Substitutions in a minibinder against an Enterovibrio nickel transport protein

The target is a nickel transport protein from Enterovibrio, or possibly one domain of it: MKKTLTAVLVMLASSSAFAQAPTTELSVTTVRGGAFVQVTQDGEPISGYDVSTSINALGSKSTDENGFVYFSLSPQQTQRIDFFVIDEDGHKIKKTRTIERS

The starting design is an 83-residue minibinder: SDVMSAQLQRDHRQMLLAARILLPKLRRDRAAGRRVDSYTLDQARFVVRFYNENLRGRRSVSREARRAFEDLRALVRAVEAAQ

The site lies mostly on the target's strands, where Val31, Phe36, Phe68 and Tyr70 form a hydrophobic patch next to polar residues such as Ser27, Thr29, Gln38 and Asp64. The binder covers it with two helices. Helix 1 supplies Asp11, Gln14, Met15, Ala18, Ile21 and Lys25, and helix 2 supplies Tyr39, Asp42, Gln43, Phe46, Arg49, Phe50 and Glu53. All structures and binding changes here are computed, and none is measured in the lab.

The Gln14Ser mutant is likely to bind the target more avidly than the starting design. Gln14 hydrogen bonds to the backbone of target Ser27 and Thr29 and to the Thr29 side chain. Serine instead bonds to Ser27 and, through its own backbone, to target Gln38, while binder Tyr39 loses its bond to the backbone of target Phe68. These exchanges do not clearly explain the gain, though a long polar side chain may be an awkward fit here. This becomes the best design so far.

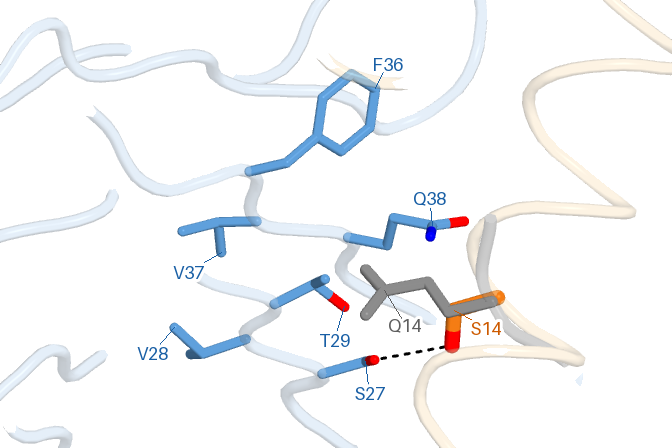
Gln14Ser near target Ser27, Thr29 and Gln38, with the old side chain gray, the new one orange and target residues blue. Only one of the repeated predictions is pictured each time, with dashes for its possible hydrogen bonds; the text follows the consensus of the predictions, so the two can differ.

Gln7Glu/Arg49Tyr, compared with the best design so far, is predicted to reduce affinity sharply. Gln7 only grazes target Val28 and Arg97, and glutamate makes no lasting contact. Tyrosine rests on target Val31 as arginine does, but binder Asp11 loses its hydrogen bond to target Thr29 and binder Asp42 leaves target Tyr70. Either substitution could be responsible, and neither is kept.

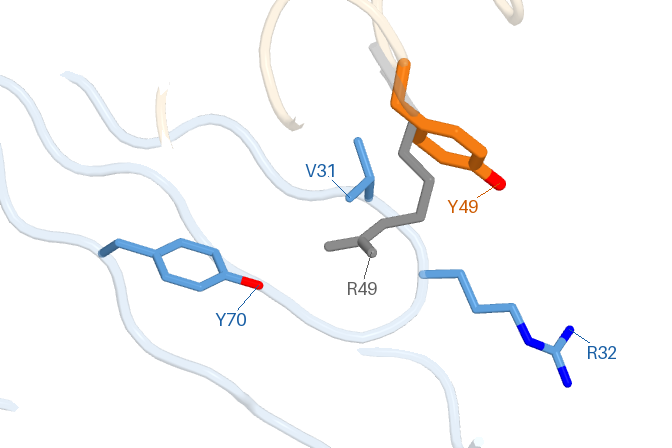
Arg49Tyr beside target Val31, Arg32 and Tyr70.

Here Phe46Leu/Glu53Val is examined. Modelled binding is greatly diminished by it, and the binder has no reliable placement. Phe46 normally lies across target Thr29 to Val31, Gly34 to Phe36, and Tyr70, whereas Glu53 now only brushes target Val31 and Arg32. Losing the broad aromatic ring seems the likelier cause, although the pair does not isolate it.

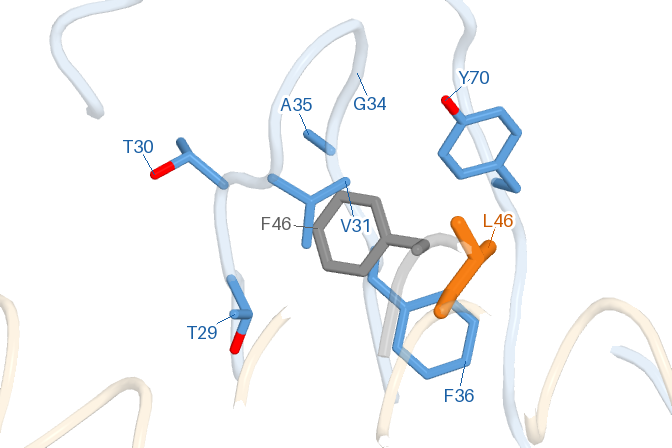
Phe46Leu among target Thr29, Val31, Phe36 and Tyr70.

The Ile21Val mutant is likely to bind about as well as the best design so far. The shorter side chain keeps target Asn66 but no longer reaches Phe68. Binder Ser14 and Gln43 lose their hydrogen bonds to the target, while Gln43 gains contact with target Tyr70 and Glu53 forms a salt bridge with target Arg32. These changes may offset one another, and Ile21 stays.

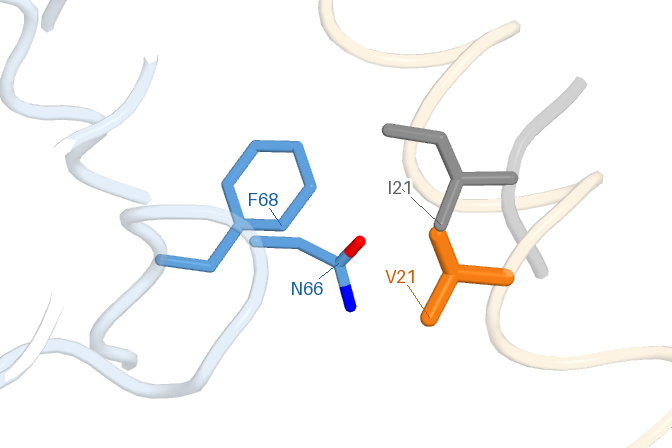
Ile21Val next to target Asn66 and Phe68.

Glu53Lys is predicted to reduce affinity for the target severely. Glutamate sits at the fringe of target Val31 and Arg32, whereas lysine finds no stable partner and the binder adopts a different pose. A plausible reason is repulsion between the new positive charge and Arg32.

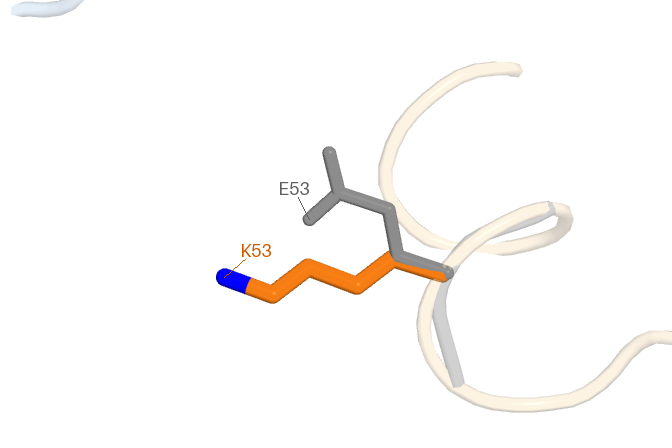
Glu53Lys with the old binder overlaid on the mutant's pose and no target residue near enough to draw.

Next comes Asp11Lys/Gln43Phe. Computed binding falls steeply, and no dependable arrangement of the complex emerges. The pair removes the side chains that hydrogen bond to target Thr29 and Asp64, reversing a charge at position 11 and adding a rigid ring where Gln43 meets target Phe36 and Phe68. Their separate effects are unknown.

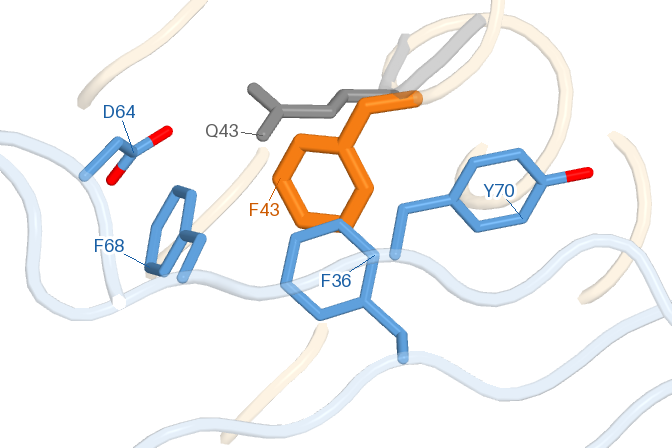
Gln43Phe overlaid on the earlier pose, with target Phe36, Asp64, Phe68 and Tyr70.

The Gln43Val mutant is likely to bind far less avidly than the best design so far. Valine touches target Phe36 and Tyr70 but gives up Phe68 and the hydrogen bond to Asp64, and binder Ser14 loses its bond to target Gln38. Hydrophobicity alone appears insufficient here. Valine is short and branches at its beta carbon, which limits its reach and suits a helix poorly.

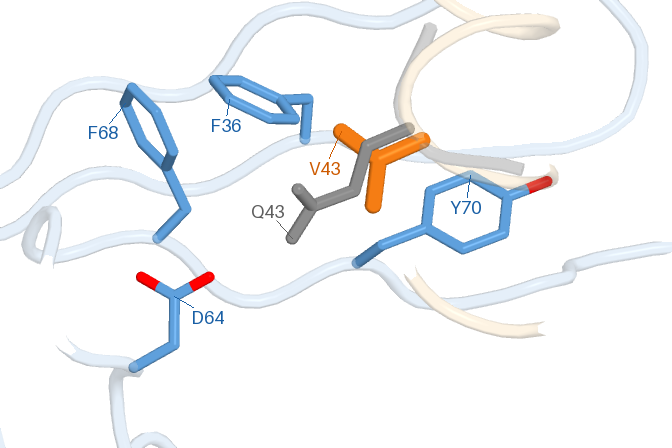
Gln43Val facing target Phe36, Asp64, Phe68 and Tyr70.

Gln7Tyr/Ala18Asp is predicted to weaken affinity greatly, leaving the binder's position uncertain. Gln7 is peripheral, but Ala18 sits directly against target Phe36 and Phe68. Burying a carboxylate on those rings would strip away its water without offering a partner, so aspartate is the stronger suspect, though tyrosine may contribute.

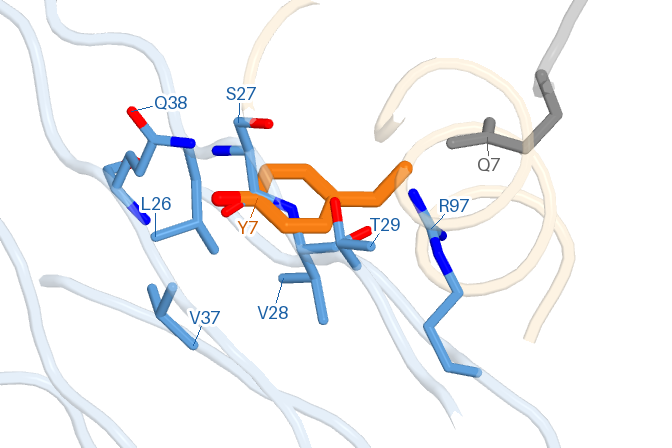
Gln7Tyr overlaid on the earlier pose, near target Ser27, Val28 and Arg97.

With Arg49Ile, modelled binding is diminished. Both side chains lie against target Val31, so the contacts do not explain the decline. Arginine may simply suit this spot better, since it can offer its aliphatic stem to the valine while its charged tip stays hydrated.

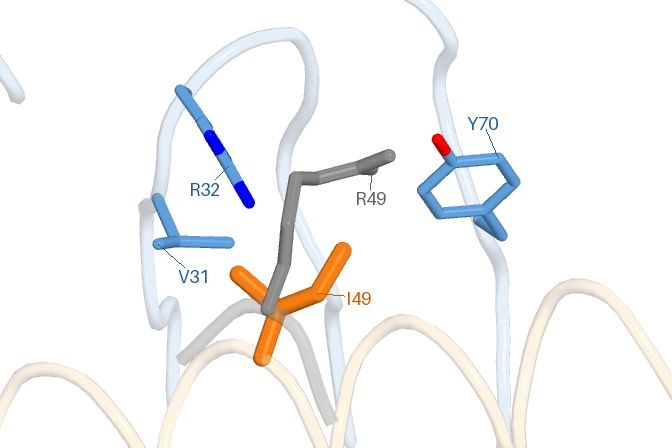
Arg49Ile beside target Val31, Arg32 and Tyr70.

The Ser14Asp mutant is expected to bind much less avidly than the best design so far. Serine's bonds to target Ser27 and Gln38 disappear, and the binder docks differently, with aspartate touching and hydrogen bonding to target Tyr70. This suggests that the original surroundings of position 14 accommodate a negative charge poorly.

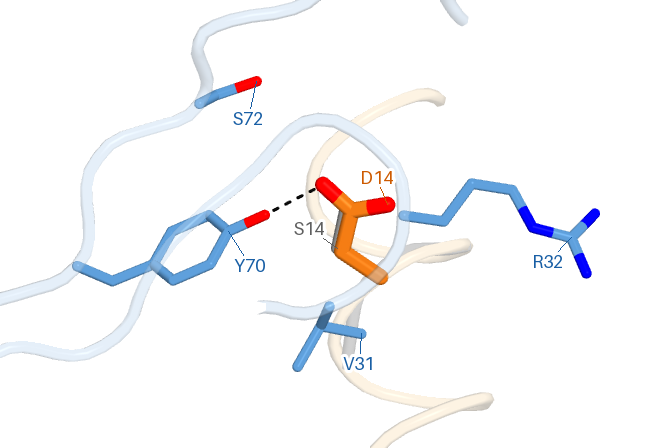
Ser14Asp with the old binder overlaid on the mutant's pose, near target Val31, Arg32, Tyr70 and Ser72.

Arg49Pro/Phe50Val is predicted to cause a large loss of affinity, with no trustworthy pose. Arg49 normally leans on target Val31, and Phe50 covers Thr29 and Val31. Proline probably disrupts helix 2 because it lacks a backbone amide hydrogen, and valine offers less surface than phenylalanine. Either could account for the result.

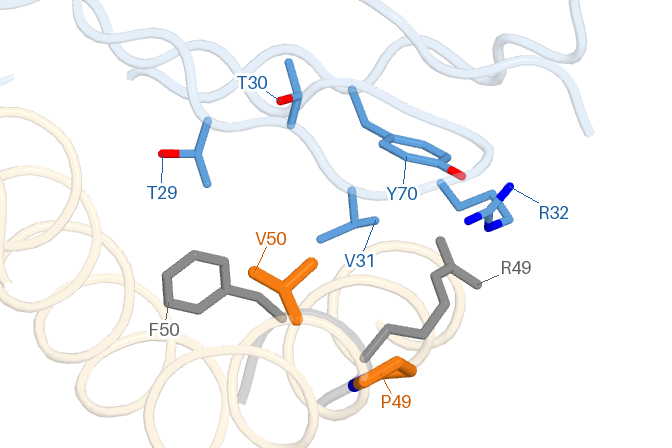
Arg49Pro/Phe50Val overlaid on the earlier pose, by target Thr29, Val31 and Arg32.

Here Leu17Val/Phe46Tyr is examined. Predicted binding drops heavily. The binder shifts, so that Tyr46 keeps target Phe36 and Tyr70 but trades the stretch around Val31 for Asp64, Phe68 and Val69. Position 17 moves from the edge of target Gln38 onto Arg32, and binder Asp11, Ser14 and Ile21 all lose interactions. The added hydroxyl may not fit where Phe46 sits, but Leu17Val cannot be excluded.

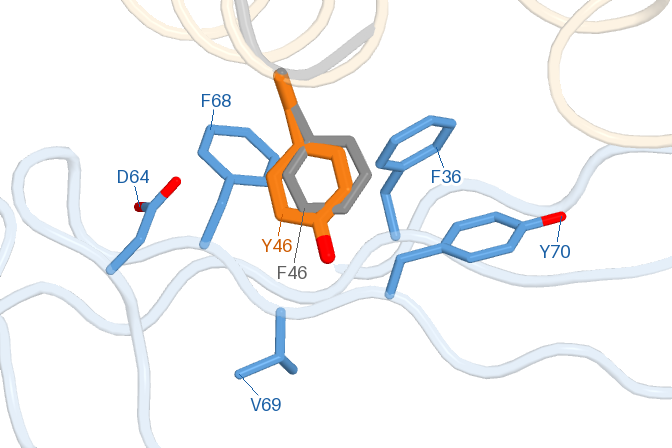
Phe46Tyr with the old binder overlaid on the mutant's pose, among target Phe36, Asp64, Phe68 and Tyr70.

The Gln43Met mutant is likely to bind far more avidly than the best design so far. Methionine keeps target Phe36 and Phe68, adds Tyr70 and gives up the hydrogen bond to Asp64. Elsewhere, binder Glu53 replaces Phe50 against target Val31, and Ser14 loses its bond to target Gln38. A flexible, nonpolar chain of roughly glutamine's length can probably mould itself to the aromatic cluster in a way valine cannot. Met43 is carried forward alongside Ser14.

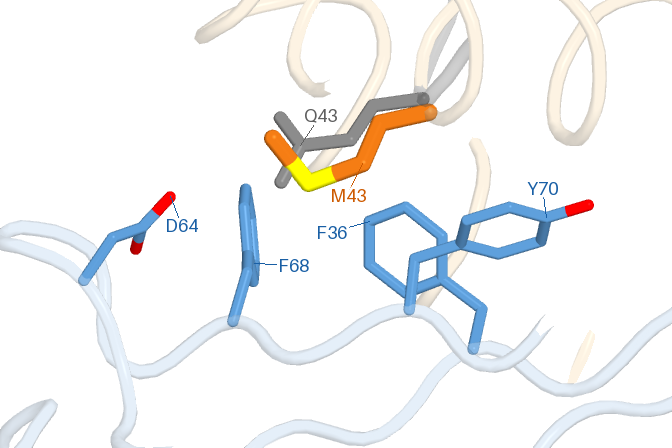
Gln43Met facing target Phe36, Asp64, Phe68 and Tyr70.

Phe46Gln/Glu53Trp, compared with that design, is predicted to reduce affinity drastically, and the binder cannot be placed with confidence. A polar amide replaces the central ring, while a bulky indole replaces the glutamate resting on target Val31. The result fits a need for Phe46, but again a second substitution clouds the reading.

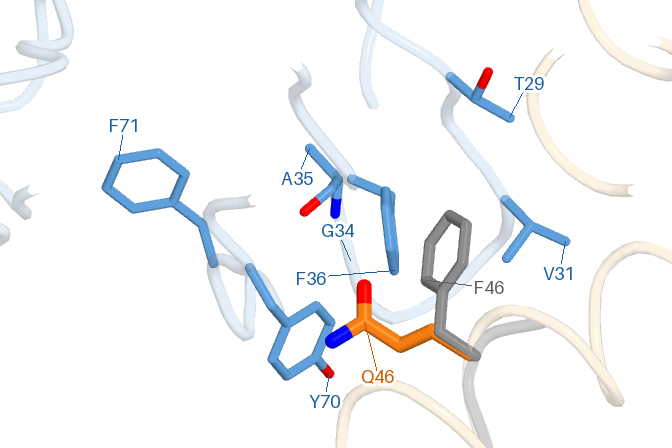
Phe46Gln overlaid on the earlier pose, among target Thr29, Val31, Phe36 and Tyr70.

The next substitution is Ile21Thr. Computed binding is essentially unaffected by it. Threonine hydrogen bonds to target Asn66 in place of isoleucine's packing against Asn66 and Phe68. Binder Leu17 picks up both those residues, Ser14 trades its bond to target Ser27 for contact with Phe68, and Met43 leaves Phe68. Neighbours seem able to compensate at this edge, and Ile21 is retained.

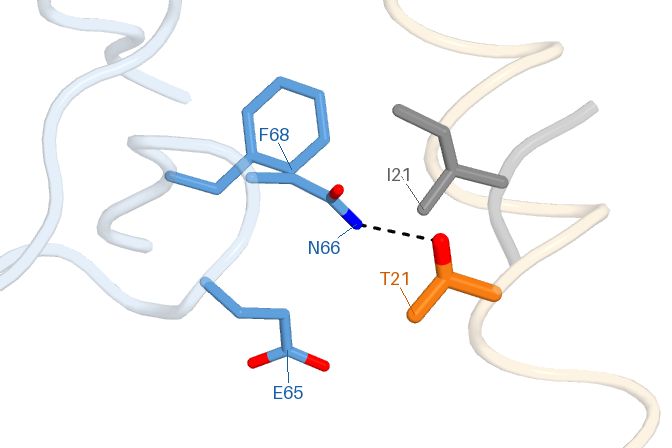
Ile21Thr next to target Glu65, Asn66 and Phe68.

The Tyr39Asp mutant is likely to bind much less avidly than the best design so far. By this stage Tyr39 lies against target Tyr70 and hydrogen bonds to its backbone, whereas aspartate holds no persistent contact. It is presumably too short to make that bond, and it has no ring to pack with.

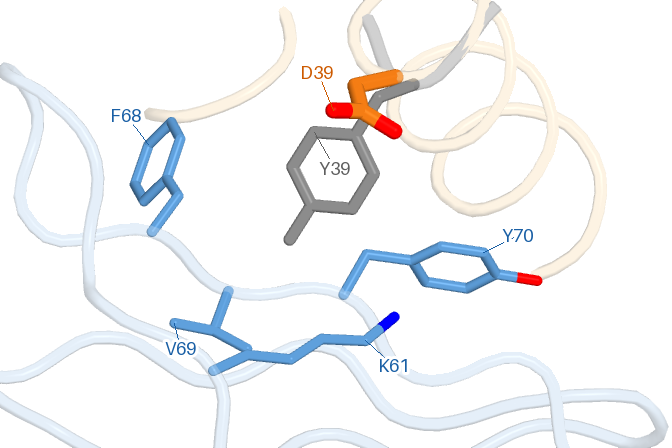
Tyr39Asp near target Lys61, Phe68, Val69 and Tyr70.

Ser14Gln/Met43Tyr is predicted to cut affinity sharply, with no well-defined complex. It replaces the serine that bonds to target Ser27 with the less favored original glutamine, and puts a rigid ring where methionine fits among the target's aromatics. Both mutants with a ring at position 43 fare badly, which hints at crowding, though neither tests it alone.

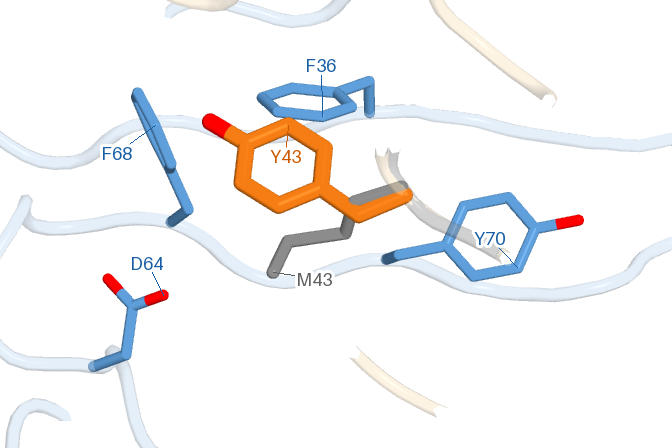
Met43Tyr overlaid on the earlier pose, with target Phe36, Asp64, Phe68 and Tyr70.

Here Ser14Leu/Glu53Val is examined. Modelled binding is enhanced by it. Leucine exchanges serine's hydrogen bond for packing against target Ser27, Phe36 and Gln38, and valine takes over glutamate's contact with target Val31. Binder Phe50 returns to Val31, while binder Val47 eases away from target Phe36. Both substitutions plausibly extend the nonpolar interface, so neither gets sole credit, and both are carried forward.

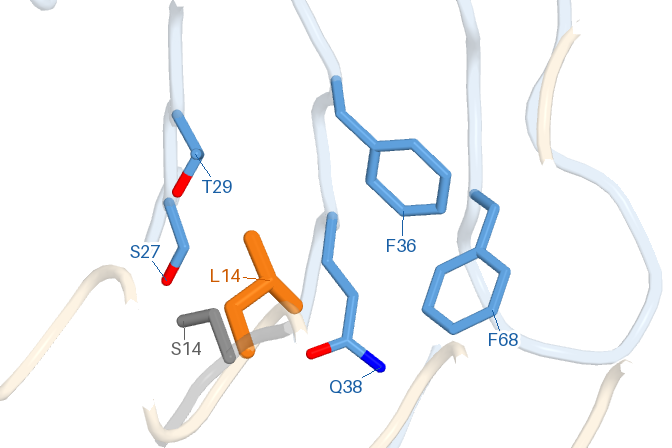
Ser14Leu near target Ser27, Phe36 and Gln38.

The Val47Ile mutant is likely to bind about as well as the best design so far. On helix 2, Val47 only just reaches target Phe36, and isoleucine's extra carbon brings it into proper contact. That addition apparently matters little on a ring the binder already covers, so Val47 stays.

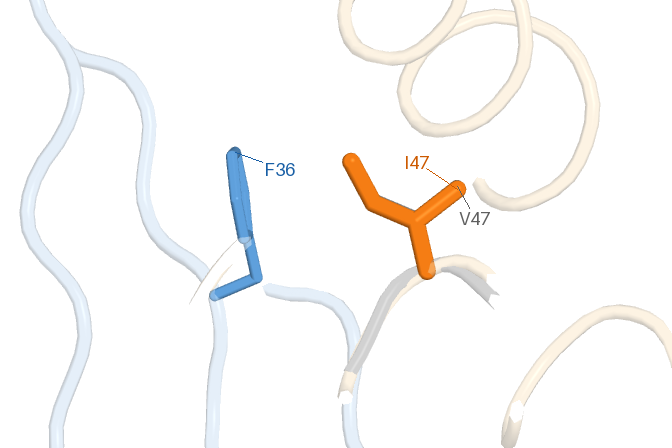
Val47Ile beside target Phe36.

The best design overall is Gln14Leu/Gln43Met/Glu53Val, which has a confidently modelled interface and is predicted to bind far better than the start: SDVMSAQLQRDHRLMLLAARILLPKLRRDRAAGRRVDSYTLDMARFVVRFYNVNLRGRRSVSREARRAFEDLRALVRAVEAAQ

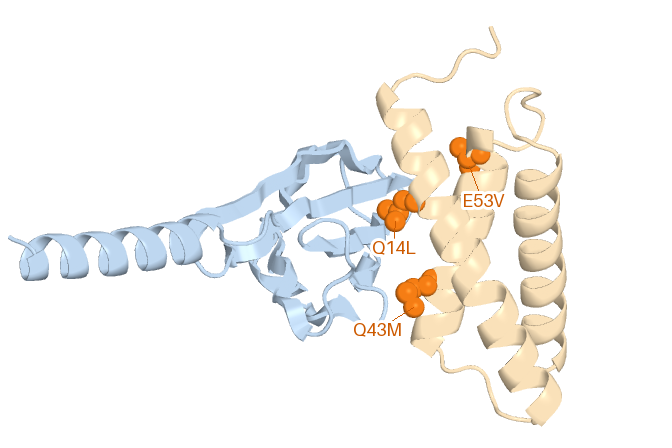
The final complex, with the target pale blue, the binder pale orange and side chains that differ from the start as orange spheres.

The predictions favor a binder that covers target Val31, Phe36, Phe68 and Tyr70 with nonpolar side chains of suitable shape. On helix 2, that means phenylalanine at the central position 46, a long and flexible methionine at 43, and tyrosine at 39 to pack against target Tyr70 and bond to its backbone. Binder Phe50, Val53 and Arg49 gather around target Val31, with arginine preferred to isoleucine and, in the final design, hydrogen bonding to the backbone of target Arg32. On helix 1, Leu14, Met15 and the small Ala18 cover target Phe36, while Asp11 hydrogen bonds to target Thr29. Binder positions 21 and 47 tolerate the modest changes tried.

The predictions disfavor aspartate at binder positions 14 and 39, lysine at 53 and the short, branched valine at 43. On the less direct evidence of paired substitutions, they also argue against replacing Phe46, shrinking Phe50, reversing the charge at 11, adding a charge at 18, placing a ring at 43 or putting proline into helix 2.